Biochemist: The target is RNA polymerase sigma-35 factor from a Clostridiales bacterium, possibly just one domain of it, and the binder is a 69-residue minibinder.

Target: MLSDILGTEEDIVFKDMENEVDLTLLNESIKKLNKREYMIMKLRFGLNNSRSFTQKEVADMLGISQSYISRLEKKILSRLKKEINKAV

Starting design: SNISPAEFRGLSRKEQALVVIRRMQVRVFNENLAGAKEKMAKSKGPDEYGKQAAELLRDAPAIKKEILQ

Computed backbone of the complex, before any changes:
Amino acid sequence: MLSDILGTEEDIVFKDMENEVDLTLLNESIKKLNKREYMIMKLRFGLNNSRSFTQKEVADMLGISQSYISRLEKKILSRLKKEINKAV
Amino acid sequence: SNISPAEFRGLSRKEQALVVIRRMQVRVFNENLAGAKEKMAKSKGPDEYGKQAAELLRDAPAIKKEILQ
């Protein structure tokens, strides 16, 4: 499921990475998100080996606008990128 | 474009996390771009919503370049 985000030919690589490295560092940053932000990220990107959902699907599931999800996703990913870049 | 599995395993923990985030950003960008194209195709005249979609389509190459850096 995270493989849908990372491209089809890399499914095996990212499956192993989820179990070892990406989960550790990325999960530390994701834990700082509030409950709504975390739920959106989990559904959108298939965290914990779950299926990923489109923006429209998540909007329908949570009863919020797709525009809000789009804006929130961009904000969250930018923040996570900055936090990880600051790590030494 | 995409890195190989061997290349990814050789990256530092920080670099690996950044690769994952970059790909998430590309997916968000692609979905936003597809949505803007759909809205432009359905627009029946100039309005604020169609104007915002047109601005995204105009700026898309620069946004994609920034994500892939």

How does the binder sit?

Structural biologist: The structures and all effects on binding are model predictions, with no assay behind them. The binder mainly uses its second helix. Its A17, L18, I21 and M24 cover a largely hydrophobic surface formed by target L26, F45, L77, L80 and I84, while K14 hydrogen-bonds to the target backbone at N85 and A87. Farther along, binder E31 forms a salt bridge with target R44, and N32 hydrogen-bonds to target Q55 and S70. From the first helix, F8 rests against target F14 and M17.

Biochemist: What does I3V do to this first incumbent?

Structural biologist: Computed binding stays about level. Binder I3 is in a loop with no stable contact, and the smaller valine only grazes target F14. Binder R27 loses a hydrogen bond to target S52 but also escapes the like charge of R44. The starting design stays.

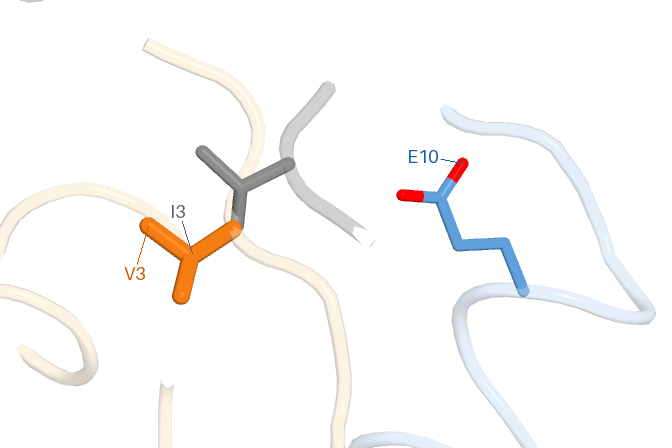
Binder I3V with target E10, in the colours of all the close-ups: old side chain gray, new one orange, target residues blue. Only one of the repeated predictions is pictured each time, with dashes for its possible hydrogen bonds; some don't hold up in repeat predictions, and the text doesn't count them.

Biochemist: And Q25E/D59N/P61A?

Structural biologist: This mutant is neither a better nor a poorer predicted binder. In the second helix, E25 keeps the glutamine's contact with target L77 and adds a salt bridge to target K81. Positions 59 and 61, in the third helix, make no lasting contact before or after. Binder Q16 leaves target V21, and the set brings no net gain, so it is dropped.

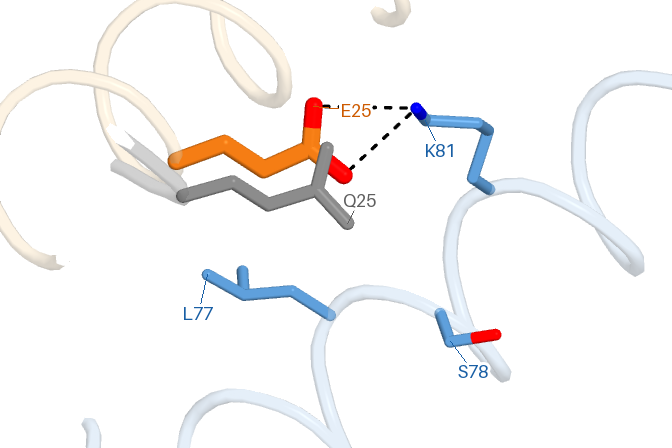
Binder Q25E with target L77, S78 and K81.

Biochemist: What about P5A/R23Q/E31D?

Structural biologist: The predicted stability of the complex is much the same. In the first helix, A5 gains a backbone hydrogen bond to target E10 and touches V13. Binder position 23 trades target F14 for I5 and L6. The shorter D31 holds on to target R44 and Q55 and is no longer close to the like-charged E73. None of these is kept.

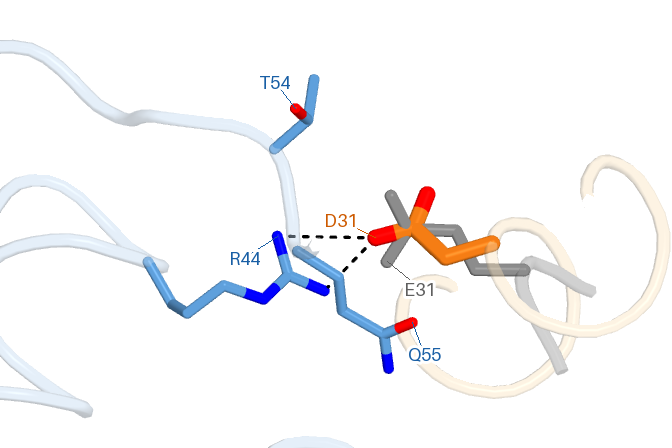
Binder E31D with target R44, T54 and Q55.

Biochemist: How does I21R fare?

Structural biologist: Computed binding goes down sharply, and the mutant cannot be placed reliably on the target. Binder I21 nestles among target L26, L80, K81 and I84. Arginine would probably force a long, charged side chain into that greasy site, beside an already positive lysine. Isoleucine stays.

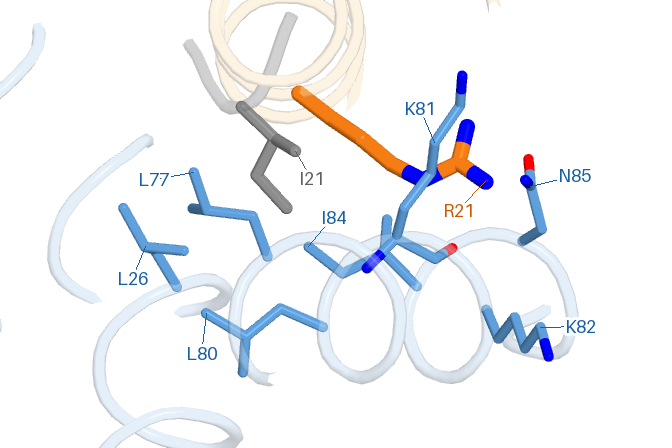
Binder I21R, laid onto the earlier design's pose, with target L26, L77, L80, K81 and I84 among the residues drawn.

Biochemist: What happens with I3N/V28K/E31F?

Structural biologist: It is a far poorer predicted binder, with no trustworthy pose, and is discarded. Binder V28 lay against target E73, and E31 paired with target R44. Phenylalanine cannot make that salt bridge, and lysine may be too long for the valine's place despite the nearby acid. I3 had no firm contact to lose, but the blame cannot be assigned to one mutation.

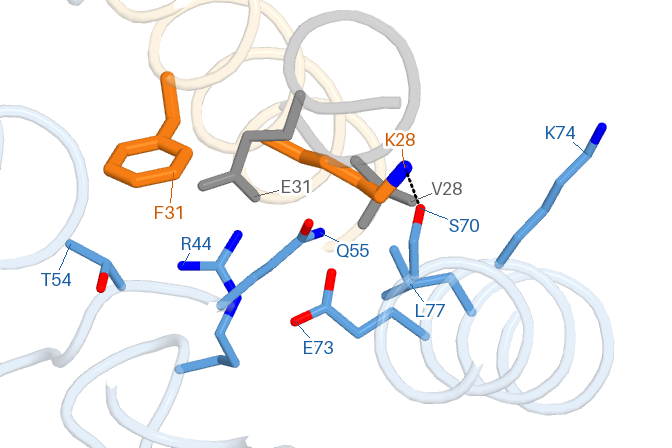
Binder V28K and E31F with surrounding target residues, including R44, Q55, E73 and L77.

Biochemist: Take N32L/G35S/I63M.

Structural biologist: This set is predicted to stabilize the complex greatly, and it becomes the incumbent. L32 gives up the asparagine's hydrogen bonds and only brushes target Q55 and S70. S35 hydrogen-bonds to target Q66, where glycine made no contact, and M63 reaches from the third helix to target S70 and K74, which isoleucine did not engage.

The pose shifts too. Binder L56 meets target Q66 and S67, E31 hydrogen-bonds to the backbone of target Q55, and R27 leaves target R44 and S52. Recruiting the third helix plausibly helps, and serine and leucine suit a helix better than glycine and asparagine, but the credit belongs to the set.

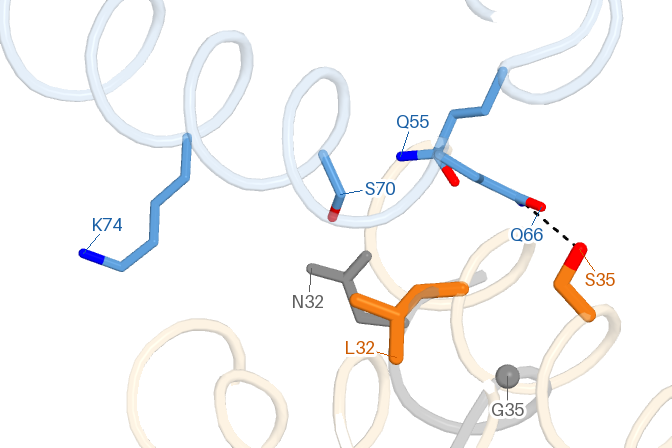
Binder N32L and G35S with target Q55, Q66, S70 and K74.

Biochemist: On that background, what does P46K do?

Structural biologist: Computed binding hardly moves. This binder loop position stays clear of the target with either residue, so the new charge has no evident partner. Proline is retained.

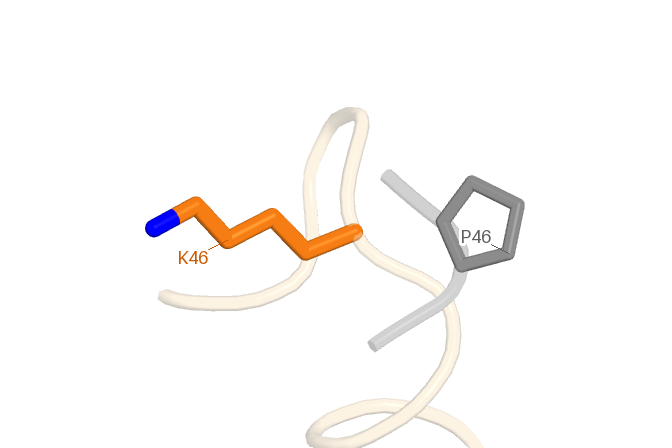
Binder P46K, with no target residue near enough to draw.

Biochemist: And I21A/S35A/K39Y?

Structural biologist: That is predicted to destabilize the complex, so the incumbent stands. Binder A21 loses target L26 and only skims L80, K81 and I84. A35 cannot hydrogen-bond to target Q66, which position 39 just grazes as either lysine or tyrosine. New contacts elsewhere, including a salt bridge from binder R9 to target E20, do not compensate. An underfilled hydrophobic site is a likely cause, though I21A is not tested alone.

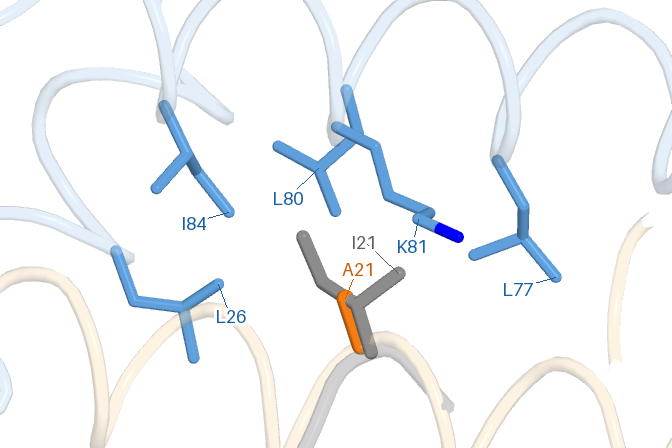
Binder I21A with target L26, L77, L80, K81 and I84.

Biochemist: What about reversing a charge with R27E?

Structural biologist: It makes a comparable predicted binder. In the second helix, R27 lies against target F45, whereas glutamate contacts target I5. It forms no salt bridge with target R44, which may be why the reversal earns nothing. Arginine stays.

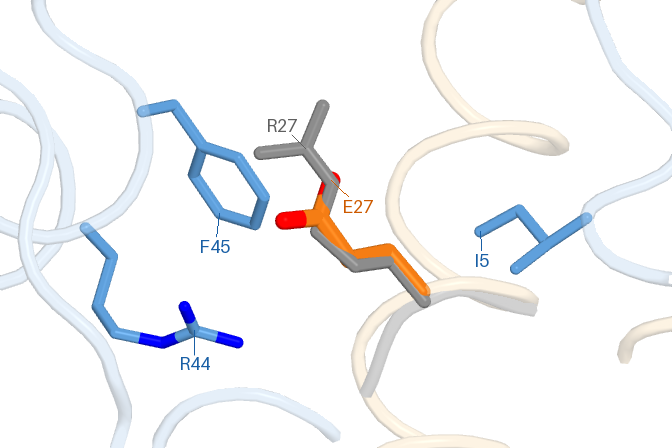
Binder R27E with target I5, R44 and F45.

Biochemist: What does P61A do by itself?

Structural biologist: Computed binding goes up, and this mutant is the new incumbent. Neither residue touches the target. Elsewhere, binder V20 gains target F14 and L32 settles against Q55 and S70, while binder L56 loses target S67 and M63 loses S70. Proline lacks the amide hydrogen that helices use for bonding, so alanine may let the third helix sit more comfortably. That is an inference, and the same mutation brought no gain alongside Q25E/D59N in the starting design, so context seems to matter.

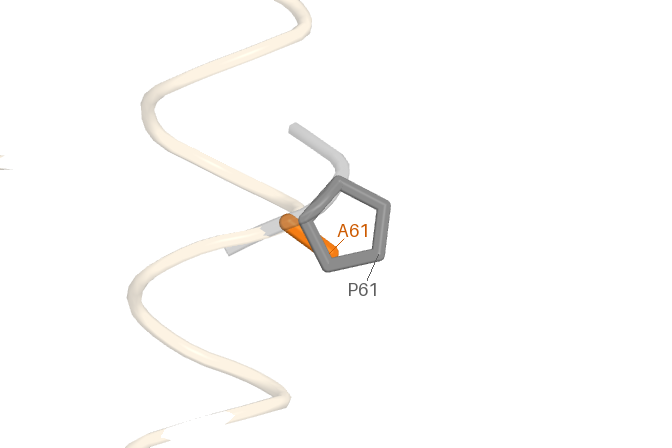
Binder P61A, with no target residue within drawing range.

Biochemist: How about F8L in the first helix?

Structural biologist: There is no appreciable change in computed binding. Leucine keeps the phenylalanine's contacts with target M17 and V21 and adds E20, suggesting that this patch does not require an aromatic ring. The incumbent keeps F8.

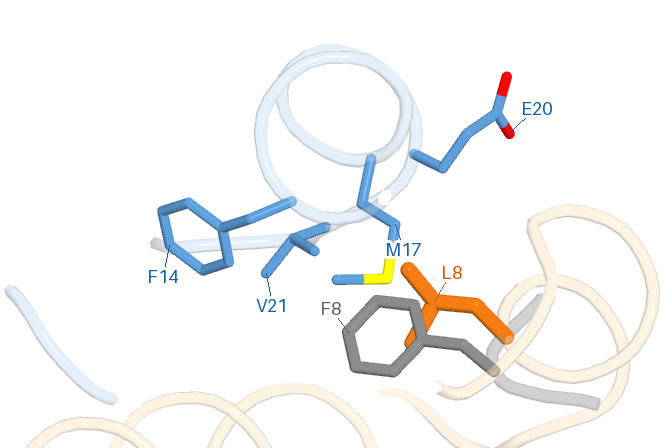
Binder F8L with target F14, M17, E20 and V21.

Biochemist: And its neighbour, R9K?

Structural biologist: The complex is predicted to be about as stable as before. Both binder side chains are positive and make only glancing contact with target E20. Binder E31 loses some contact with target Q55, and the mutation is not adopted.

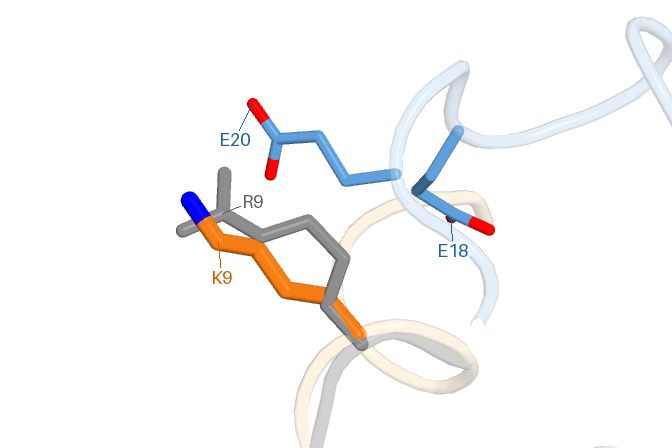
Binder R9K with target E18 and E20.

Biochemist: What does E31D do alone?

Structural biologist: As a predicted binder, it is on a par with the incumbent. Aspartate loses touch with target T54 but keeps the salt bridge to R44 and the hydrogen bond to the Q55 backbone. The carboxylate seems to matter more than its reach. E31 remains.

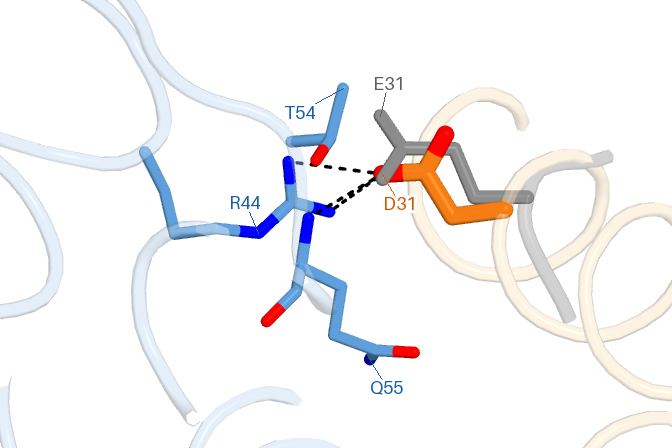
Binder E31D with target R44, T54 and Q55.

Biochemist: What about F8I?

Structural biologist: Computed binding holds steady. Isoleucine covers target M17 and V21 as phenylalanine does, so a branched hydrophobic side chain appears sufficient. Binder R13 gains contact with target L25, and Q16 a hydrogen bond to the backbone of target D22, without a net benefit. The incumbent is unchanged.

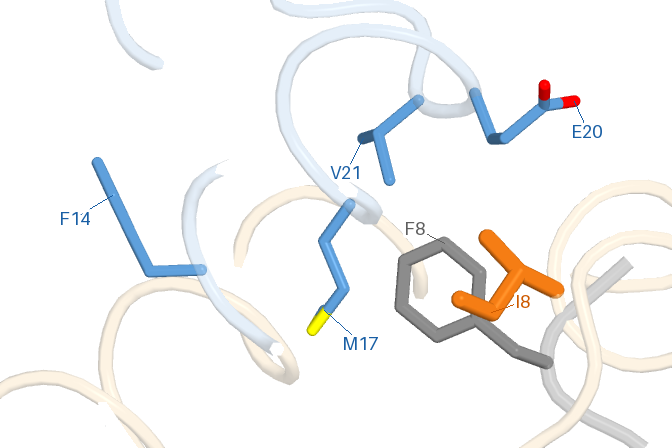
Binder F8I with target F14, M17, E20 and V21.

Biochemist: And Q16R/E31D/E66D?

Structural biologist: Together they are predicted neither to stabilize nor to destabilize the complex. Binder R16 leans on target V21 as glutamine did, and D31 again holds target R44 and Q55. In the third helix, D66 gives up the hydrogen bonds to target S78 and K81 but forms a salt bridge with K74, possibly an even trade. The set is not carried forward.

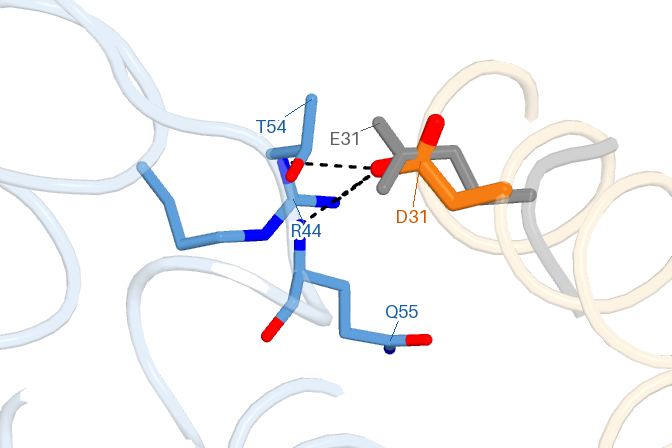
The E31D mutation of this mutant, with target R44, T54 and Q55.

Biochemist: How does R23Q/V28T/S35G come out?

Structural biologist: Computed binding is essentially unchanged, so the incumbent stays. Binder Q23 swaps arginine's contact with target F14 for light touches on E10, V13, F14 and M17. T28, similar in shape to valine, hydrogen-bonds to target E73. G35 loses the hydrogen bond to target Q66, although the backbone of binder E31 picks one up there. The serine therefore looks dispensable, at least in this company.

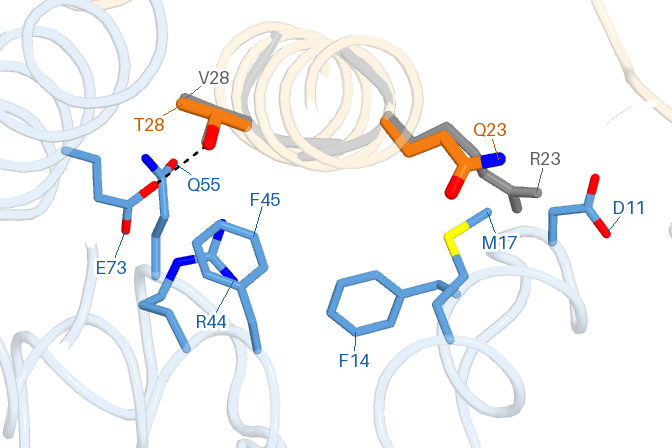
Binder V28T and R23Q with target residues including F14, M17, R44 and E73.

Biochemist: Which design is best overall?

Structural biologist: The one carrying N32L/G35S/P61A/I63M. It is a far better predicted binder than the start, and its interface is modelled with confidence.

Final design: SNISPAEFRGLSRKEQALVVIRRMQVRVFNELLASAKEKMAKSKGPDEYGKQAAELLRDAAAMKKEILQ

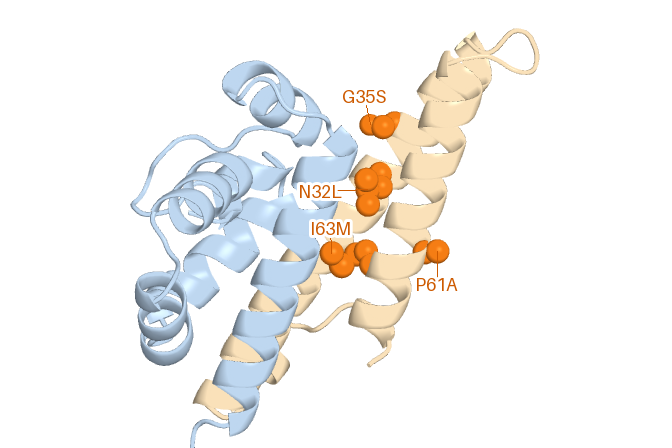
The final complex, with the target pale blue, the binder pale orange and the side chains that differ from the start as orange spheres.

Biochemist: So what does this target want from a binder?

Structural biologist: The predictions favor a helix with a hydrophobic face against target L26, F45, L77, L80 and I84. Binder I21 is central, flanked by A17, L18, V20 and M24, which were never varied. Position 31 suits an acid of either length facing target R44. Position 8 accepts phenylalanine, leucine or isoleucine, and position 28 valine or, in the combination tried, threonine.

They also favor L32, S35 and M63 as a set, with the third helix drawn against the target from Q66 to K74, and alanine over proline at binder position 61 on that background. Avoid arginine at 21, and be wary of shrinking that side chain or combining lysine at 28 with an aromatic at 31. Swaps at the fringe, or an extra salt bridge, bring little predicted gain here.